Reading mutations in a minibinder against a Bacteroidota HPt domain protein

The target, an HPt domain-containing protein from a Bacteroidota bacterium: MNCKEAKSTNNMKGKLYDLSQVKMFLGNDKQQLGNMISIFVSETPLMIQALNDNMQSYNLDEVRFYAHKLKSSIDLFQINGLQQDIRSLEKLAGEKNNVATIQQYVSDITNTLEVVIEEIRKEA

The starting binder, 75 residues long: DDDDEKIADKILKFYDDYLVDQFEEIRREFRRRGGGEGDEEEEREAFEKLVNKIDGWIESLVRKLEEKKRRRAEQ

Computed backbone of the complex, before any changes:
């Protein structure tokens, strides 16, 4: 039973992000790629903390603000599972209704970003 | 082709967002210290270092884009 379902082979093998377009553009410029990854790894945990803190405080204007800021990272690194979600979060936080749904988006987005941070460190 | 320009635009937007964030962080740090005249010069030096670093990255990006445009024109 376990050999048929090796845990690593049952995962979707695709990454949560895609660097292929950035790498194709940069070619062998590993320093520029490293700069971008370093920024993402250092700044994104701060944005996750801000999202969580402001969600707990029901400060939805700040939730919207940090959702908006995350769009450039999500788009650049092609974190494709989050592209729609971050835009929905930004929109709903601006409308300031359906707080339970907003909270679910924050939880799902931040959980995914934490995984991306750990995986993308290996690219640098 | 225009895919190169789209990627370059995404990278530039990402760097610009980082620059704004770091600019605001530098300002917050020096405001927290009280903002005396000696602190003001340190703040200016911190801004200059940040801008010089990011300008270097942007220049490298622009050169890469121009190189790609030139190679495509030679095809």
């Amino acid at each position: 039973m376990n050999c048929k379902e090796a845990k690593s082979t049952n995962n979707m093998k695709g990454k949560l992000y895609d660097l292929s377009q950035v790498k194709m553009f940069l070619g062998n410029d590993k320093q520029q790629l490293g700069n971008m990854i370093s920024i993402f790894v250092s700044e994104t945990p701060l944005m996750i903390q801000a999202l969580n803190d402001n969600m707990q405080s029901y400060n939805l204007d700040e939730v919207r603000f940090y959702a908006h800021k995350l769009k450039s990272s999500i788009d650049l690194f092609q974190i494709n599972g989050l592209q729609q979600d971050i835009r929905s979060l930004e929109k709903l936080a601006g409308e300031k209704n359906n707080v339970a749904t907003i909270q679910q988006y924050v939880s799902d987005i931040t959980n995914t970003l934490e995984v991306v941070i750990e995986e993308i460190r290996k690219e640098a | 082709d225009d895919d190169d320009e789209k990627i370059a635009d995404k990278i530039l937007k990402f760097y610009d967002d980082y620059l704004v964030d770091q600019f605001e962080e530098i300002r917050r740090e020096f405001r927290r210290r009280g903002g005396g005249e000696g602190d003001e010069e340190e703040e200016r030096e911190a801004f200059e270092k940040l801008v010089n670093k990011i300008d270097g990255w942007i220049e490298s990006l622009v050169r890469k884009l121009e190189e790609k445009k030139r190679r495509r024109a030679e095809q």

The site is mostly helical. On the target, Phe25, Met36, Ile39 and Leu76 offer hydrophobic surface, with Gln32, Glu43, Lys69 and Ser72 as polar neighbours. The binder lays its first helix along this surface, while its second helps surround target Phe25. All structures and changes in binding here come from computation, not from experiment. Each mutant is built on and compared with the parent, meaning the best design so far.

The first mutant combines p.Leu61Gln and p.Lys68Leu, and is predicted to bind far more weakly. In the parent, both residues lie against target Phe25 from the second helix, and Lys68 also hydrogen-bonds to the backbone of target Met24 and Phe25. The mutant has no reliable docked structure. Plausibly, glutamine is too polar for the ring, and leucine cannot replace lysine's hydrogen bonds.

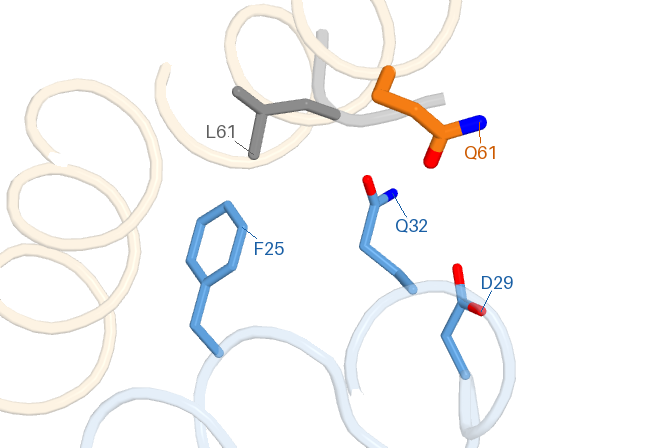
p.Leu61Gln overlaid on the parent's pose near target Phe25, Asp29 and Gln32, with the old side chain gray, the new one orange and target residues blue. Here and below, any dashes link polar atoms that lie close in one sampled model; only those that persist from model to model count as bonds in the text.

With p.Leu65Phe and p.Lys68Glu, predicted affinity falls sharply. Binder Phe65 still touches target Phe25, as leucine did, but Glu68 makes no lasting contact. Both replacements of Lys68 remove an amine that can donate hydrogen bonds to backbone carbonyls, a likely cost, although neither comes alone.

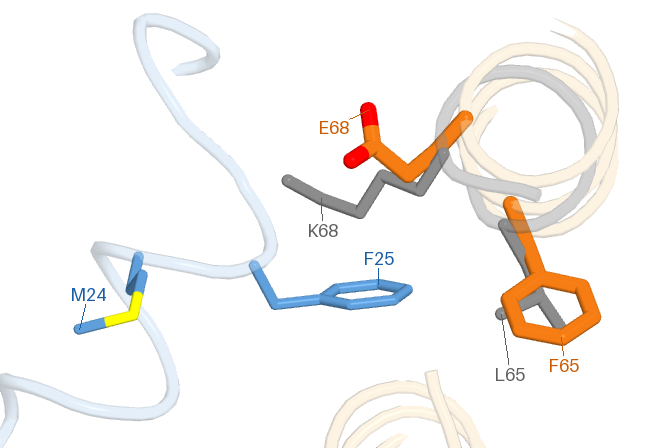
p.Lys68Glu and p.Leu65Phe beside target Met24 and Phe25.

Pairing p.Ile7Val with p.Gln22Met is expected to reduce affinity. In the binder's first helix, the smaller Val7 keeps target Gln21 and Phe25 but loses Val22. Binder Met22 rests against target Ile39 and Glu43, giving up glutamine's hydrogen bond to that carboxylate. Either loss could be responsible.

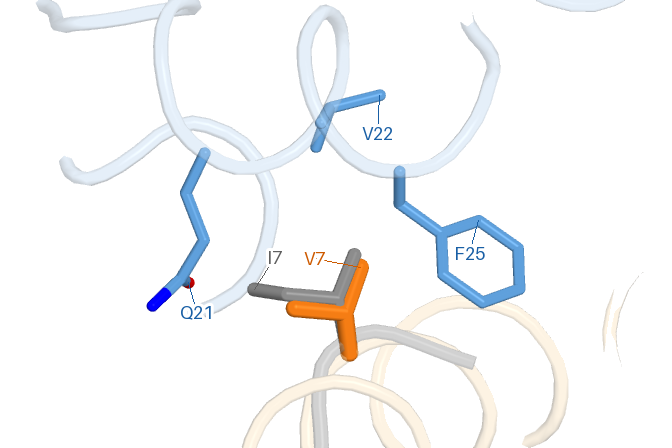
p.Ile7Val beside target Gln21, Val22 and Phe25.

For p.Ile11Leu with p.Gln22Met, predicted binding is much weaker. Binder Leu11 retains target Phe25 and Met36 and adds Leu76, while Met22 again lacks the hydrogen bond to target Glu43. Binder Tyr15 and Ser60 also lose some of their hold on target Gln32. Leucine's shape may fit poorly, though its own contacts do not explain the larger drop.

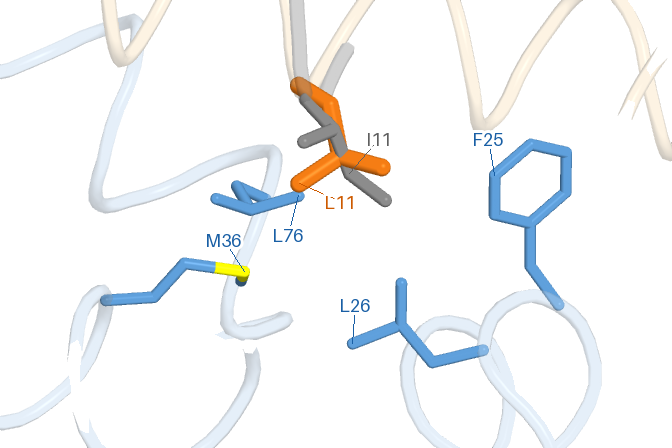
p.Ile11Leu among target Phe25, Leu26, Met36 and Leu76.

The mutant carrying p.Tyr18Arg and p.Gln22Asn is predicted to bind much more weakly. Binder Tyr18 lies against target Ile39 and Glu43. Arginine keeps Ile39, forms a salt bridge with Glu43 and hydrogen-bonds to target Ser72 and Ser73, while binder Asn22 switches from Glu43 to target Lys69. The new polar links may not repay the loss of a broad ring and the cost of shedding water.

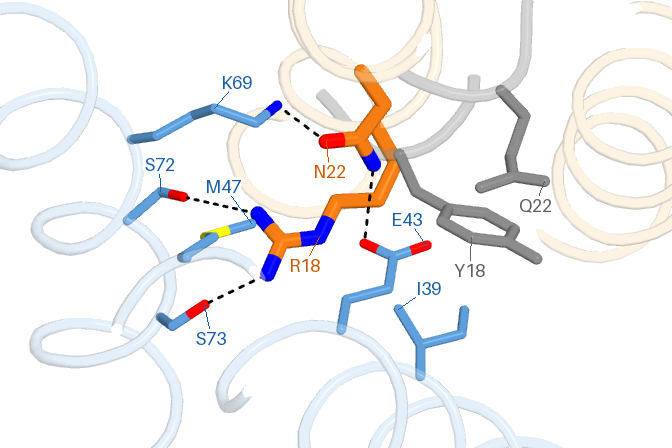
p.Tyr18Arg and p.Gln22Asn with target Ile39, Glu43, Lys69, Ser72 and Ser73.

With p.Glu25Arg and p.Leu61Val, predicted affinity rises. Binder Glu25, in the first helix, has no persistent partner, whereas arginine forms a salt bridge with target Glu43. Val61 preserves leucine's hydrophobic contact with target Phe25, and binder Lys64 gains a salt bridge with target Asp29. Better charge matching is a reasonable explanation, but the two mutations are not separated. Both go into the new parent.

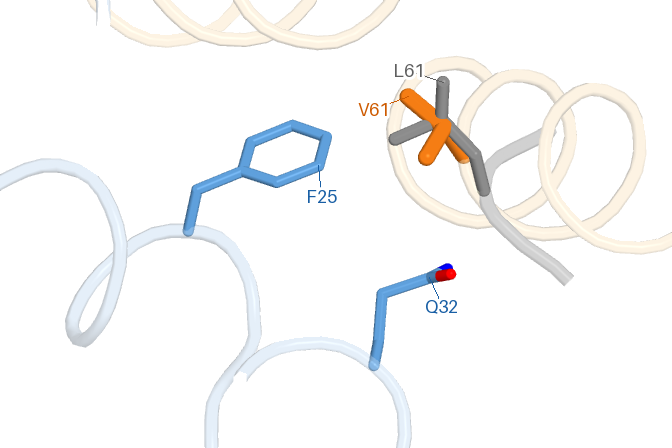
p.Leu61Val near target Phe25 and Gln32.

Introducing p.Ile7Phe and p.Lys10Leu leaves predicted binding about the same. Binder Phe7 adds target Val22 and Leu76 to isoleucine's contacts, and Leu10 spreads from Leu76 to target Ser72 and Asp75. Meanwhile, binder Lys64 loses its salt bridge, which may offset the extra packing. The parent stays.

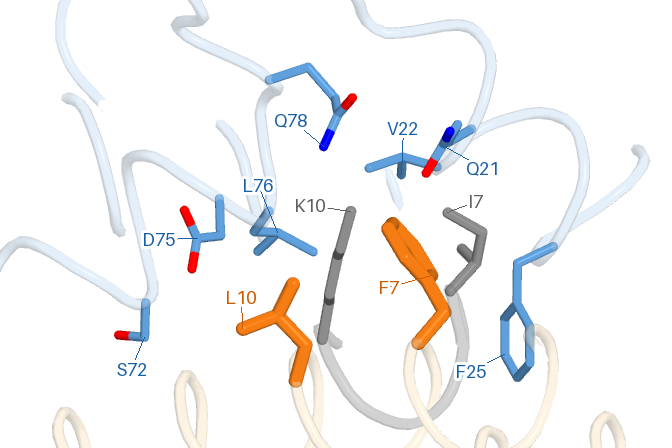
p.Ile7Phe and p.Lys10Leu with target Gln21, Val22, Phe25, Ser72, Asp75 and Leu76.

Together, p.Ile7Phe and p.Tyr18Ile are expected to hurt badly. Binder Phe7 makes the same contacts as in the previous mutant, which points suspicion at position 18. Isoleucine there still touches target Ile39 and Glu43, so the contacts alone say little. As with arginine, tyrosine's flat aromatic surface may be what is missing.

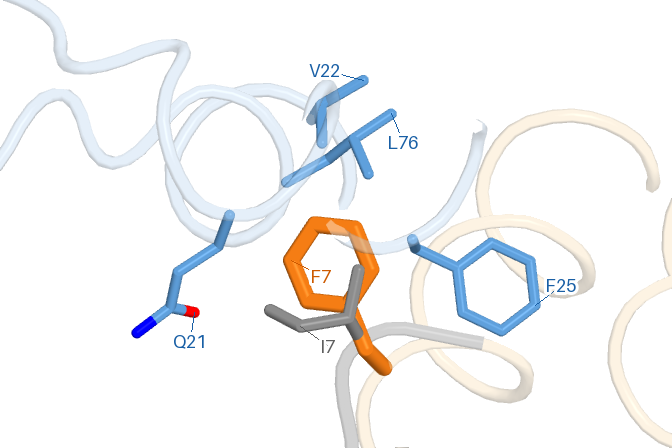
p.Ile7Phe against target Gln21, Val22, Phe25 and Leu76.

Predicted affinity falls steeply with p.Tyr15Pro and p.Gln22His, and the complex cannot be modelled with confidence. The parent's Tyr15 hydrogen-bonds to target Gln32 and covers Met36 and Ile39, while its Gln22 bonds to target Glu43. Proline removes the ring and probably distorts the first helix, so little can be concluded about histidine.

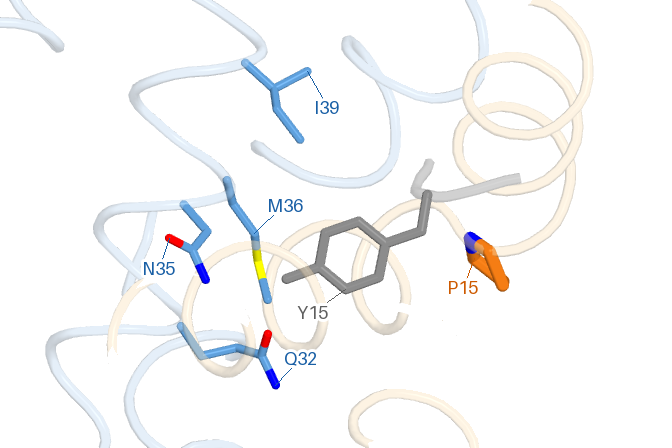
p.Tyr15Pro overlaid on the parent's pose beside target Gln32, Asn35, Met36 and Ile39.

The combination of p.Ala8Glu and p.Gln22Ile is predicted to bind far more weakly. Binder Glu8 still meets target Phe25, but puts a charge against the ring where alanine has a methyl group. Binder Ile22 touches target Glu43 without being able to hydrogen-bond to it. Both look like polarity mismatches, and either could account for the drop.

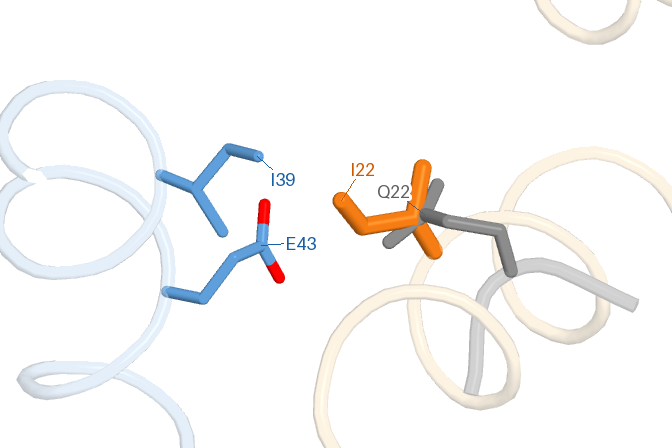
p.Gln22Ile near target Ile39 and Glu43.

Making p.Ile11Met and p.Phe14Ile is expected to enhance affinity. Binder Met11 keeps target Phe25, Met36 and Leu76 and reaches Leu26 as well. Binder Ile14 gives up target Phe40 and Phe77, retains Met36, Ile39, Ser73 and Leu76, and adds Ser72. Binder Tyr15 gains a hydrogen bond to target Asn35, though Lys64 loses its salt bridge. A flexible methionine beside a smaller neighbour may let the helix seat better. The pair shares the credit and joins the parent.

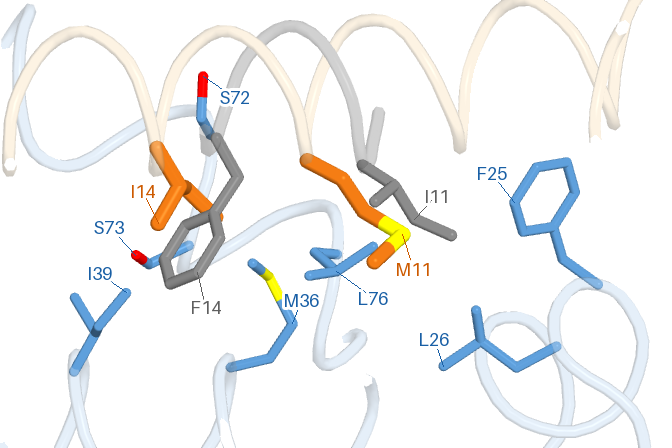
p.Phe14Ile and p.Ile11Met among target Phe25, Leu26, Met36, Ile39, Ser72, Ser73 and Leu76.

With p.Asp3Arg and p.Arg72Glu, predicted affinity hardly moves. Neither original residue engages the target consistently. Binder Arg3 only grazes target Gln21 and Met24, and Glu72 stays clear of the interface. These charge reversals near the binder's ends seem too peripheral to matter, and neither is kept.

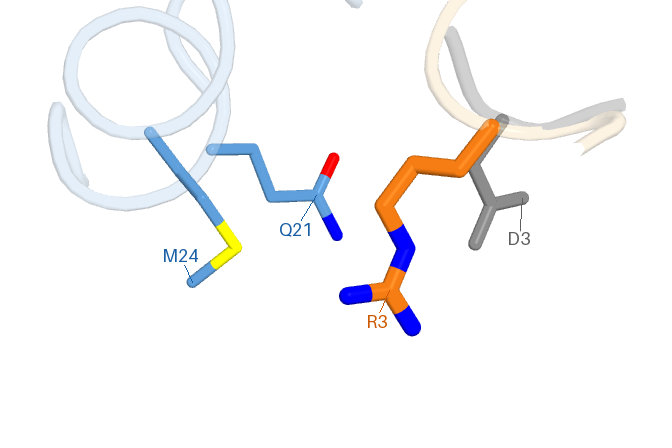
p.Asp3Arg near target Gln21 and Met24.

The pair p.Lys6Arg and p.Lys10Leu is predicted to bind about as tightly as the parent. Binder Arg6 finds a hydrogen bond to target Gln21 that lysine lacks, and Leu10 adds target Ser72 to Asp75 and Leu76. An exposed hydrogen bond competes with water, which may be why it brings so little. The parent is unchanged.

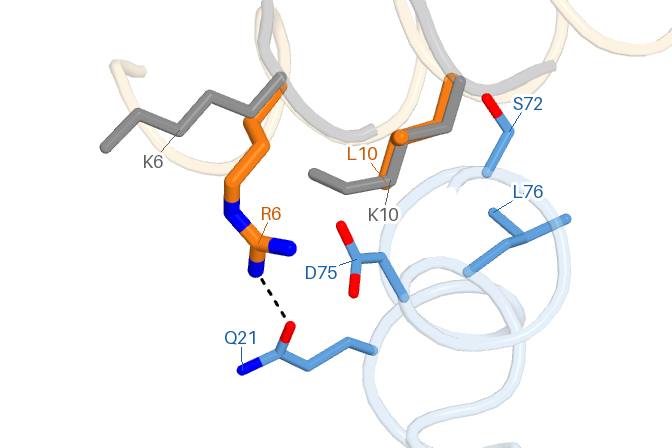
p.Lys10Leu and p.Lys6Arg with target Gln21, Ser72, Asp75 and Leu76.

For p.Arg25Met with p.Val61Ser, predicted binding is much weaker. Binder Met25 trades the salt bridge to target Glu43 for contact with target Met47 and Tyr66, and Ser61 no longer holds target Phe25. The whole binder shifts, pulling its Asp4 and Ile7 off that ring too. Weakening anchors at both ends of the site probably lets it slide.

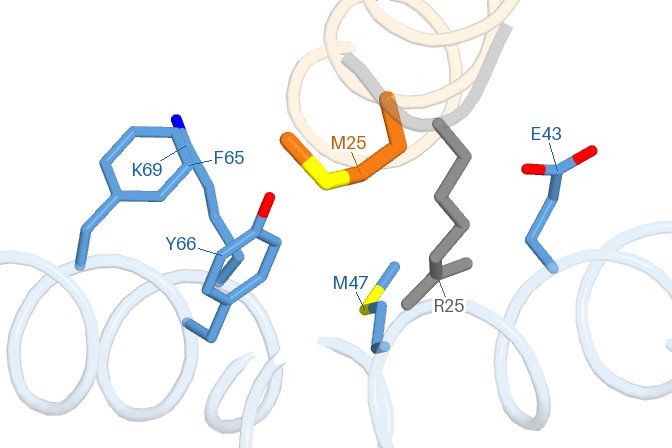
p.Arg25Met, with the parent overlaid on the new pose, near target Glu43, Met47, Tyr66 and Lys69.

Combining p.Lys10Leu with p.Asp21Ser makes no clear difference to predicted affinity. Binder Leu10 again touches target Ser72, Asp75 and Leu76. Binder Asp21 forms a salt bridge with target Lys69 but sits near the like-charged Glu43, and serine replaces both interactions with a hydrogen bond to Glu43. Lost attraction and relieved repulsion may cancel, and the parent stands.

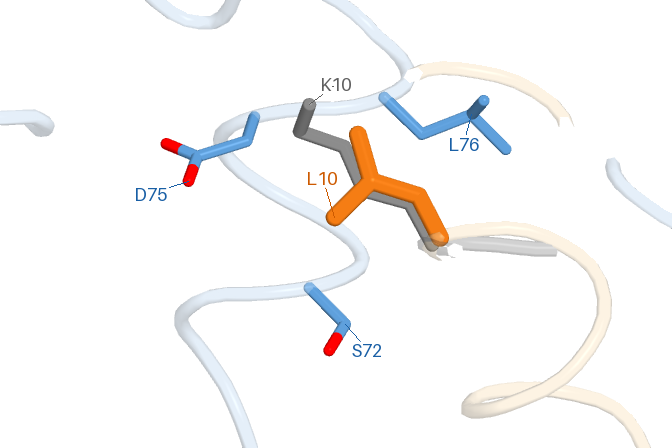
p.Lys10Leu beside target Ser72, Asp75 and Leu76.

Predicted binding is also essentially unchanged with p.Lys10Leu and p.Ile14Met. Binder Leu10 repeats its contacts, while Met14 drops target Ile39 and Ser72 and reaches Phe77. This looks like an even exchange between aliphatic side chains, and it is not carried forward.

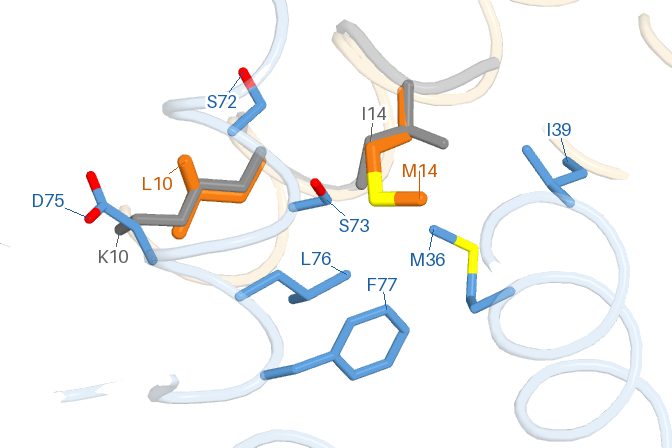
p.Ile14Met and p.Lys10Leu with target Met36, Ile39, Ser72, Ser73, Asp75, Leu76 and Phe77.

With p.Ala8Ile and p.Arg25Leu, predicted affinity falls a long way, and no dependable binding mode emerges. Isoleucine may crowd target Phe25 where alanine fits, and leucine cannot keep arginine's salt bridge to target Glu43. The starting binder docks without that bridge, so its loss is probably only part of the story.

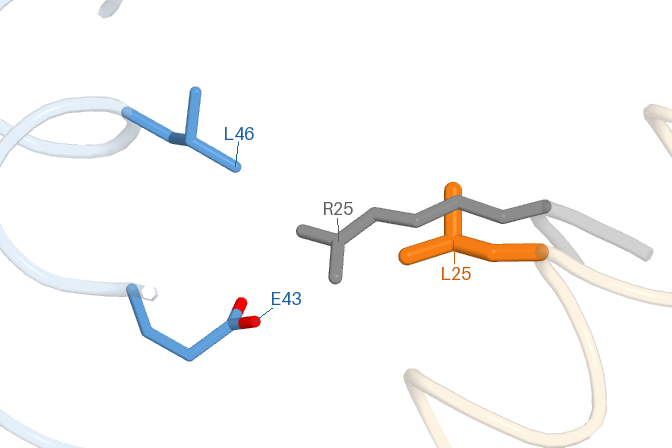
p.Arg25Leu overlaid on the parent's pose near target Glu43 and Leu46.

The best design overall carries p.Ile11Met, p.Phe14Ile, p.Glu25Arg and p.Leu61Val. It has a confidently modelled interface and is predicted to bind more tightly than the starting binder.

Its sequence: DDDDEKIADKMLKIYDDYLVDQFERIRREFRRRGGGEGDEEEEREAFEKLVNKIDGWIESVVRKLEEKKRRRAEQ

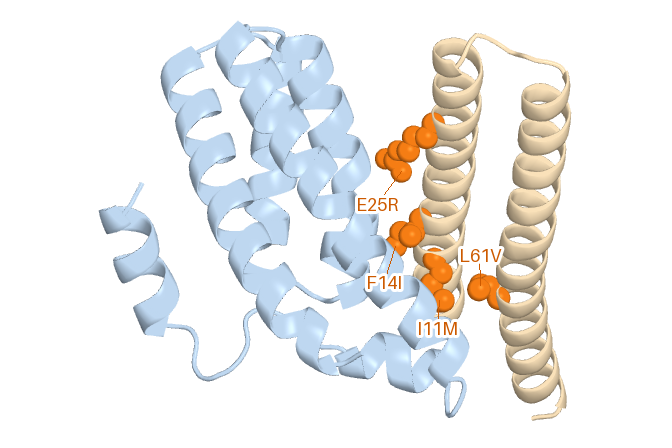
The whole final complex, with the target pale blue, the binder pale orange and side chains that differ from the start as orange spheres.

Since every mutation comes with a partner, preferences at single positions are inferences. The predictions favor enclosing target Phe25 with nonpolar binder residues at 7, 11, 61 and 65, a small alanine at 8, and Lys68 bonding to the target backbone. Across target Met36, Ile39 and Leu76, they favor binder Met11 paired with isoleucine or methionine at 14, followed by tyrosines at 15 and 18. Near target Glu43, they favor arginine at binder position 25. Binder Gln22 is worth keeping too, since every mutant replacing it has weaker predicted binding, although it makes no steady contact in the final model.

The predictions argue against polar side chains at binder position 61, bulk or charge at 8, proline within the first helix, and hydrophobic replacements for the residues that reach toward target Glu43. Binder positions 3, 6, 10, 21 and 72 appear tolerant of the changes tried, and extra contacts at those margins bring no predicted gain.